Biochemist: The target is an ankyrin protein from Bacteroidota: MNRKKFIYGSLIGLSAGIALPTYFISTSKNEQFDSASGKPDQLDIKLIKDFIIAGHSKLELVKEMLNEHPNLIYTSYDWGNGDYEQAIEGAAHLGNKEIVTYFISKGARPNLFTLAMLGQTNLVKATIETYPELLFAKGAHGLSLLHHAQVGESKELEDYLIQKGLTKRVIKIR

The starting minibinder is: SNAEIYRRFYDVMIAQMRRGEPNDEELIELIEELKDEMSPRQLAAARELARKVKEMGDEDDPYEQYFGLLEQLEVVFSE

Structure prediction before any mutation:
Amino acid sequence: MNRKKFIYGSLIGLSAGIALPTYFISTSKNEQFDSASGKPDQLDIKLIKDFIIAGHSKLELVKEMLNEHPNLIYTSYDWGNGDYEQAIEGAAHLGNKEIVTYFISKGARPNLFTLAMLGQTNLVKATIETYPELLFAKGAHGLSLLHHAQVGESKELEDYLIQKGLTKRVIKIR
Amino acid sequence: SNAEIYRRFYDVMIAQMRRGEPNDEELIELIEELKDEMSPRQLAAARELARKVKEMGDEDDPYEQYFGLLEQLEVVFSE
Repeated sequence: MNRKKFIYGSLIGLSAGIALPTYFISTSKNEQFDSASGKPDQLDIKLIKDFIIAGHSKLELVKEMLNEHPNLIYTSYDWGNGDYEQAIEGAAHLGNKEIVTYFISKGARPNLFTLAMLGQTNLVKATIETYPELLFAKGAHGLSLLHHAQVGESKELEDYLIQKGLTKRVIKIR
Repeated sequence: SNAEIYRRFYDVMIAQMRRGEPNDEELIELIEELKDEMSPRQLAAARELARKVKEMGDEDDPYEQYFGLLEQLEVVFSE
């Protein structure tokens, strides 16, 4: 039986940190909720995986899946060994700007790597100059900021990253 | 240069991933074009890349494999 006590209500949309488990909960011999929280069940892990895969290149499938399960937009998948991927990251690391833009319009939360693919040079520079350790940060599959700048065709950001010393496109996770 | 040759393989692999179509023949064609510009070790690594792409089949998510192969190729071209 999983622990699941949590608080009742959380401000998930206001906190990027998503402190998911902390406050709800009471269970008895029934495996169901003791109270009607109003929350849908967790999304199925197979459905999440399929959505992450679709998000790389299959915009019409993404639209169909989001129409049926809108909360897929917030999901990520654990490929193992520290390799986590949001659906928007899949589109981003392939340079699929149409899909990335669609995800943002549906409320997806672009991370630093997505911003690099979009050519948001000033945002990426400000982040790196504030937190220099992020220059070598690893996105999904170990893909660097340089990879994202290149598939997004942002020469300005690519040159900045190379000048700062980032020359690898794939940084090994393991 | 080594970096330019690596970038050509990189660009081919990214294009294949965007299409969702693994294609070892595109890699073999590139290898044939560039074989006199590669060291024996670089040529062997590029041929291994093509062989692995041919073996991928209908995997649900080839992206980790593709990027893993590119990382290994980059190491060889970065000596």

Structural biologist: All structures and binding effects here are computed, and would need confirming by experiment.

Biochemist: True or false: the M17Y and D60M candidate binds about as well as the starting design.

Structural biologist: False; it is predicted to bind far worse. Binder M17, in helix 1, rests against target L94, and loop residue D60 grazes target I53. The candidate has no reliable placement. Tyrosine may be too bulky beside L94, but either substitution could be responsible.

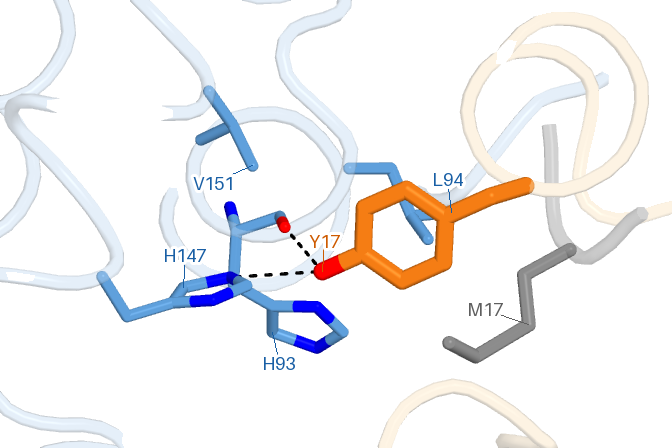
M17Y near target H93, L94, H147 and V151, with old side chains gray, new ones orange and target residues blue. These views use one predicted model apiece and draw its polar contacts as dashes; some don't hold up in repeat predictions, and the text doesn't count them.

Biochemist: What do Y10H and F67L do to the interaction?

Structural biologist: They loosen it greatly in the prediction, leaving no dependable pose. Binder Y10 hydrogen-bonds to target H147 and leans on R169. Binder F67, in helix 4, nestles among target H93, H141, L143, H147 and V170. Smaller side chains probably underfill this patch.

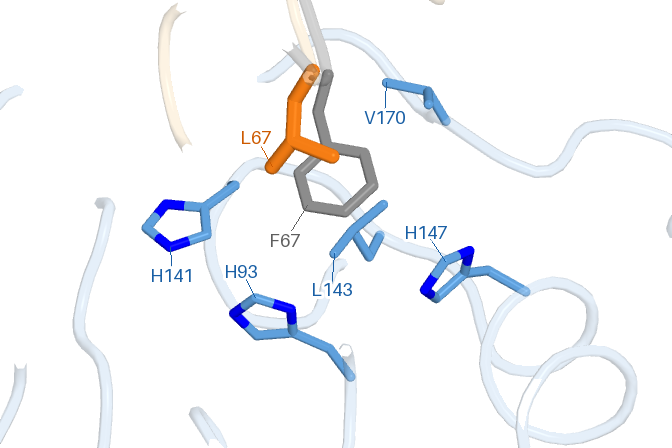
F67L among target H93, H141, L143, H147 and V170.

Biochemist: Would D60M, Y63K and F67L leave binding unaffected?

Structural biologist: No, predicted binding drops sharply, with no credible pose. Binder Y63 lies against target H56, L94 and H141. Removing both its ring and F67's plausibly strips helix 4 of its broad contact surface.

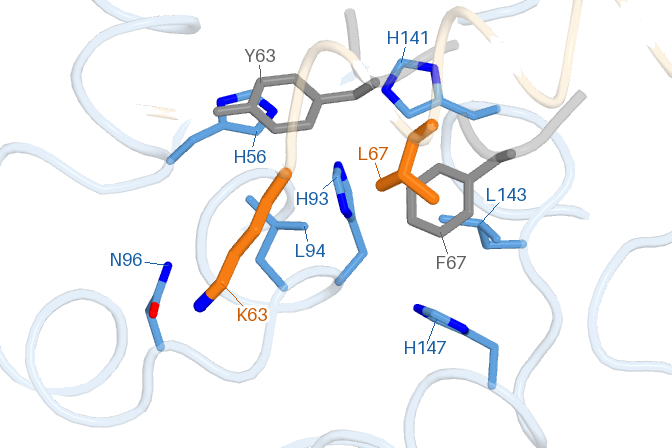
F67L and Y63K near target H56, H93, L94 and H141.

Biochemist: Would ordering D61K with E71L give me a better binder?

Structural biologist: No, a predicted equivalent, so we keep the starting design. Binder 61 still touches target W79 despite the charge reversal, and 71 still touches target V170. Binder E74 loses its salt bridge to target R169, suggesting that pairing is dispensable.

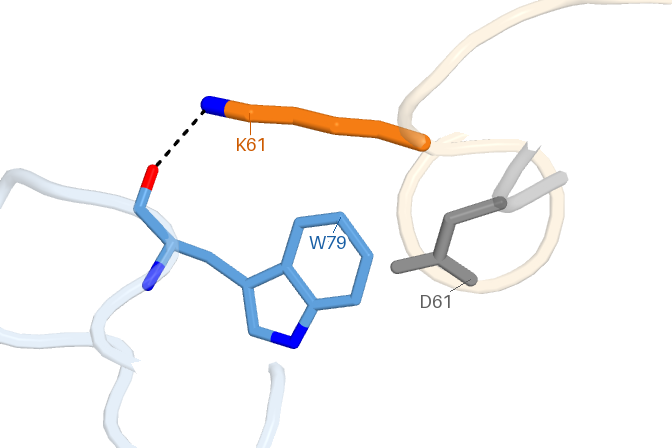
D61K beside target W79, with the old binder laid onto the new pose.

Biochemist: If we introduce Y10L and F67I, should the binder improve?

Structural biologist: No, expect a steep decline, with no convincing placement. Both replacements are hydrophobic, so I infer that the surface around target H147 needs the size or flatness of a ring at one or both positions.

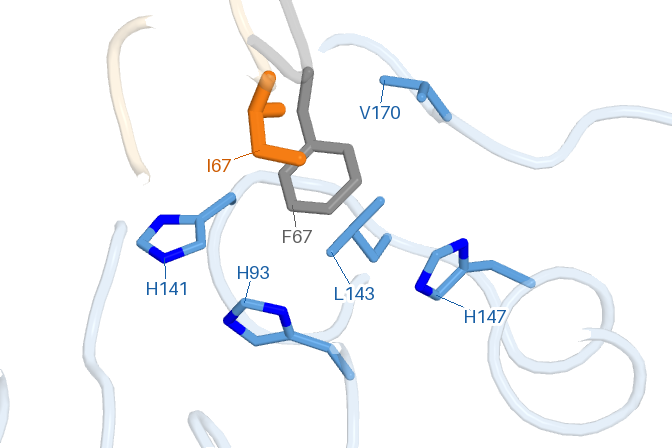
F67I among target H93, H141, L143 and H147.

Biochemist: Is binding preserved, improved or reduced with Y63T, F67R and E74W?

Structural biologist: Greatly reduced in the model, and the pose is uncertain. Helix 4 gives up both original rings and its salt bridge to target R169. Burying arginine near target L143 is probably costly too.

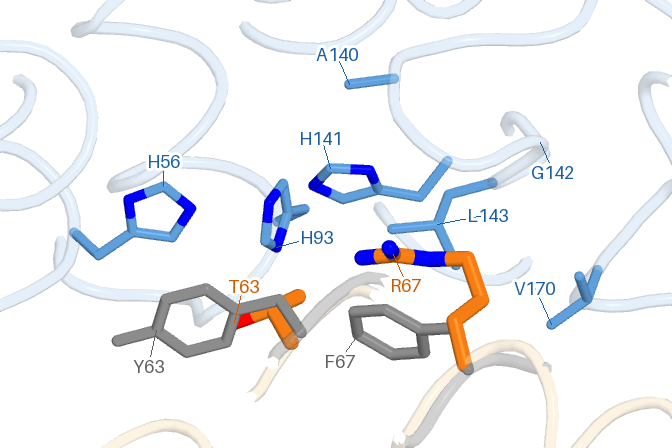
F67R and Y63T near target H56, H93, H141 and L143, with the variant laid onto the earlier pose.

Biochemist: True or false: D61K, Y63Q and E74H bind about as well as the best design so far.

Structural biologist: False; predicted binding is far worse, without a trustworthy pose. D61K and losing the E74 salt bridge were tolerated earlier, so suspicion falls on removing binder Y63's ring from target H56, L94 and H141.

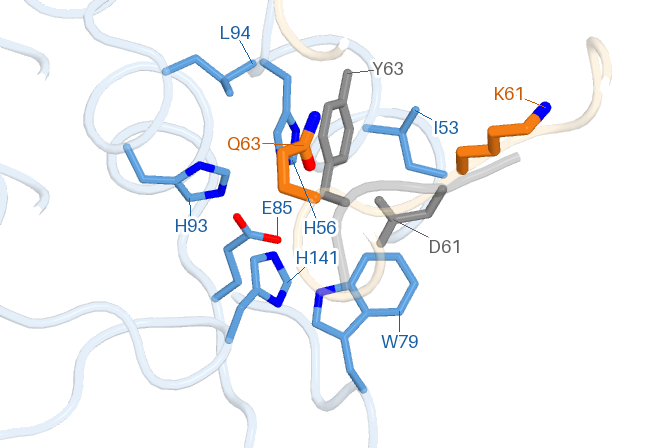
Y63Q and D61K near target H56, W79 and H141, with the variant laid onto the earlier pose.

Biochemist: What do Y10F and E71A do to the interaction?

Structural biologist: They tighten it greatly in the prediction, making this the best design so far. Binder F10 gives up the hydrogen bond and lies against target H147, R169 and V170, while A71 still touches V170. Binder R7 and D11 gain salt bridges to target E158 and R169 respectively, though E74 loses its own. A purely nonpolar ring may seat helix 1 better, but the substitutions cannot be credited separately.

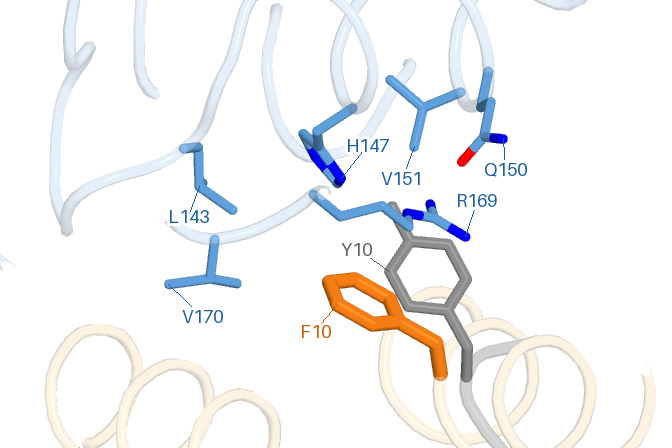
Y10F near target H147, R169 and V170.

Biochemist: Would D61P, F67Y and A71S leave binding unaffected?

Structural biologist: No, predicted binding rises, and all three are carried forward. Binder Y67 keeps the ring contacts and hydrogen-bonds to both the side chain and backbone of target H93, a plausible source of the gain. Binder P61 lets go of target W79, and S71 stays against V170.

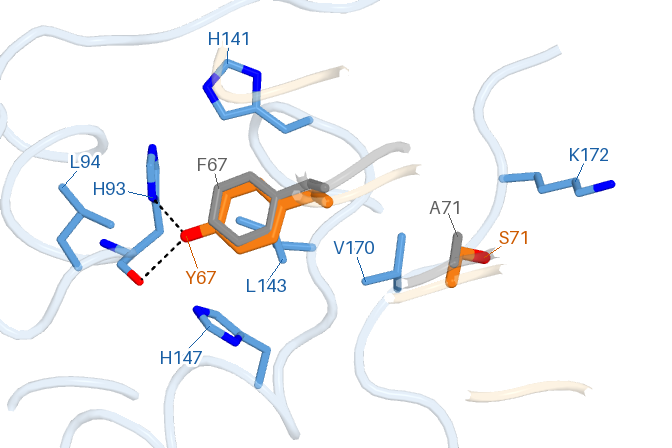
F67Y and A71S near target H93, H141, L143 and V170.

Biochemist: Would ordering I14E with E74A give me a better binder?

Structural biologist: No, a far worse one by prediction, with no settled pose. Binder I14 sits between target L94 and V151, hydrophobic neighbors likely to disfavor a carboxylate. Alanine also removes the side chain with which binder E74 touches target K168.

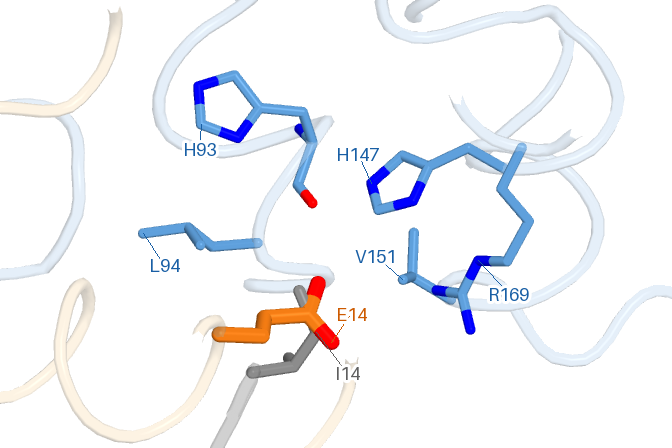
I14E near target L94, H147 and V151.

Biochemist: If we introduce Y67F and S71E, should the binder improve?

Structural biologist: No, expect a decline. Binder F67 keeps its ring contacts but cannot hydrogen-bond to target H93, and E71 still touches V170. Binder Y63 and E74 lose touch with target H93 and K168 respectively. This supports a role for the hydroxyl at 67, though the glutamate may contribute.

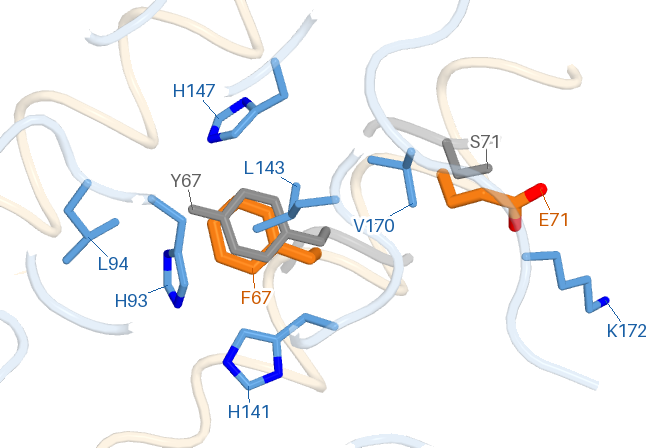
Y67F and S71E near target H93, L143 and V170.

Biochemist: Is binding preserved, improved or reduced with Y6W and E74Q?

Structural biologist: Reduced, the model says. Binder W6, like the tyrosine, only brushes target R169. Binder Q74 keeps the contact with target K168 and adds hydrogen bonds to the backbone of R169 and V170. These contacts don't explain the decline.

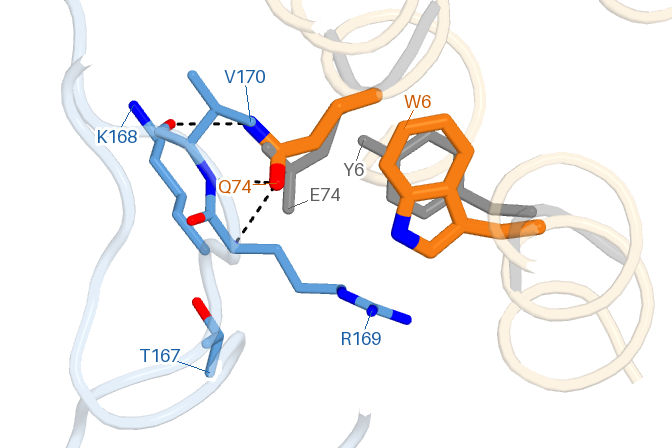
E74Q and Y6W near target K168, R169 and V170.

Biochemist: True or false: R7K and R18Y bind about as well as the best design so far.

Structural biologist: False; they are predicted to bind far worse, with no reliable pose. Binder R7 pairs with target E158 and hydrogen-bonds to the Q150 backbone, while binder R18 hydrogen-bonds to the target L94 backbone. Arginine's reach and branched polar tip may matter at either site.

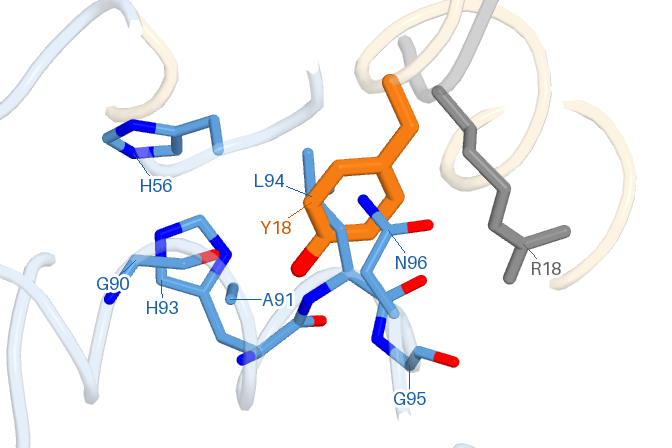
R18Y near target L94, G95 and N96, with the variant laid onto the earlier pose.

Biochemist: What do Y6L and I28V do to the interaction?

Structural biologist: They are predicted to tighten it, so both are kept. Neither binder L6 nor V28, in helix 2, steadily touches the target. Binder R18, Y67 and E74 gain contact with target L94, H147 and R169 respectively, while binder F10 leaves H147 and R18 leaves N96. The effect seems indirect.

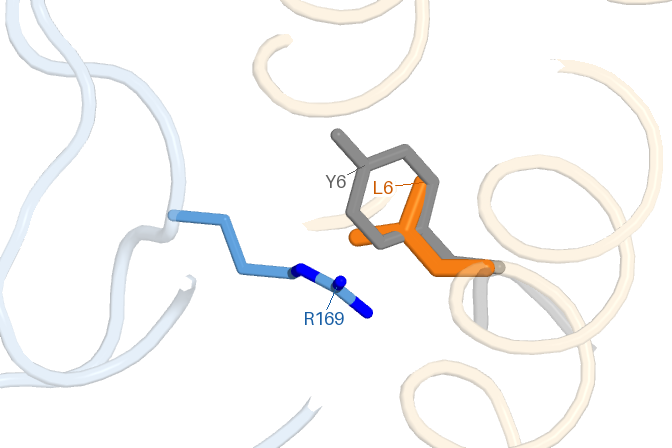
Y6L near target R169.

Biochemist: Would R7K and F10Q leave binding unaffected?

Structural biologist: No, predicted binding falls steeply. Binder K7 keeps the charge but loses target E158 and Q150. Binder Q10 hydrogen-bonds to target R169 but abandons V170, and binder I14 slips off target L94. The new polar bond apparently cannot cover those losses.

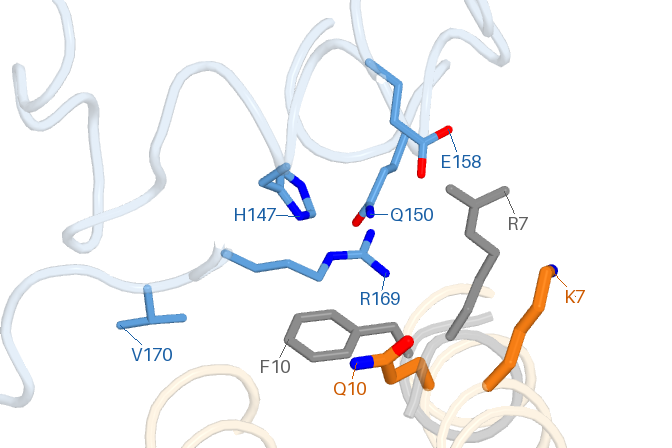
F10Q and R7K near target Q150, E158, R169 and V170.

Biochemist: Would ordering Y63F with Y67H give me a better binder?

Structural biologist: No, a far worse one is predicted. Binder F63 keeps target H56 but loses H141. Binder H67 keeps target H141 and L143 but loses H147 and all contact with H93. Aromatic character alone seems insufficient.

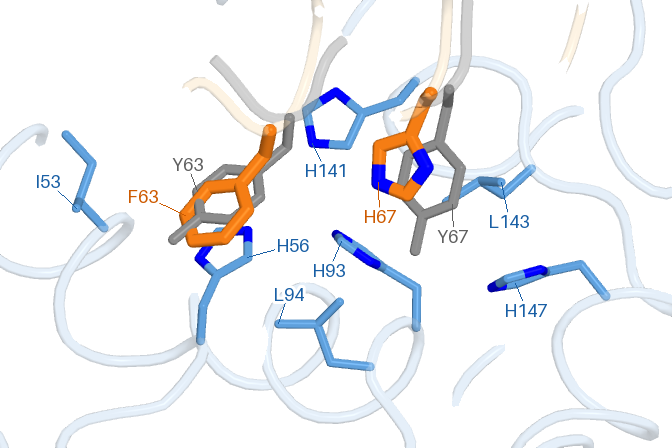
Y67H and Y63F near target H56, H93 and H141.

Biochemist: If we introduce Y63L and Y67T, should the binder improve?

Structural biologist: No, expect a large decline. Binder L63 preserves the contacts with target H56 and H141, but T67 loses H93 and H147, although binder I14 picks up H147. Threonine is probably too short to put its hydroxyl where tyrosine's sits.

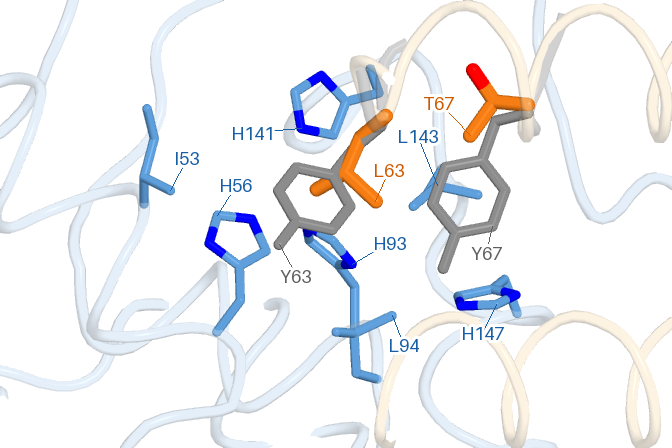
Y67T and Y63L near target H56, H93, H141 and L143.

Biochemist: Which design is best overall?

Structural biologist: The one carrying Y6L, Y10F, I28V, D61P, F67Y and E71S, predicted to bind far better than the start, with a confidently modelled interface: SNAEILRRFFDVMIAQMRRGEPNDEELVELIEELKDEMSPRQLAAARELARKVKEMGDEDPPYEQYYGLLSQLEVVFSE

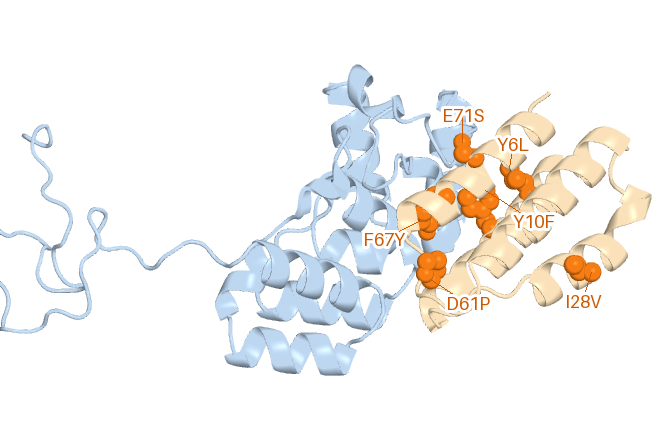
The final complex, target pale blue and binder pale orange, with side chains that differ from the start as orange spheres.

Biochemist: What does this target want from a binder?

Structural biologist: The predictions favor a contact face built from helices 1 and 4. In helix 4, they favor tyrosine at 67, hydrogen-bonding to target H93, and tyrosine at 63 against target H56 and H141. In helix 1, they favor phenylalanine at 10 against target R169 and V170, hydrophobic I14 and M17 by target L94, and arginines at 7 and 18 reaching target E158 and the L94 backbone. Positions 61 and 71 are more permissive, and E74 lies along target residues 168 to 170.

Substitutions always came in groups, so these assignments are inferences. The predictions argue against shrinking the rings at 10, 63 and 67, putting charge at 14 or 67, and treating lysine as a stand-in for R7.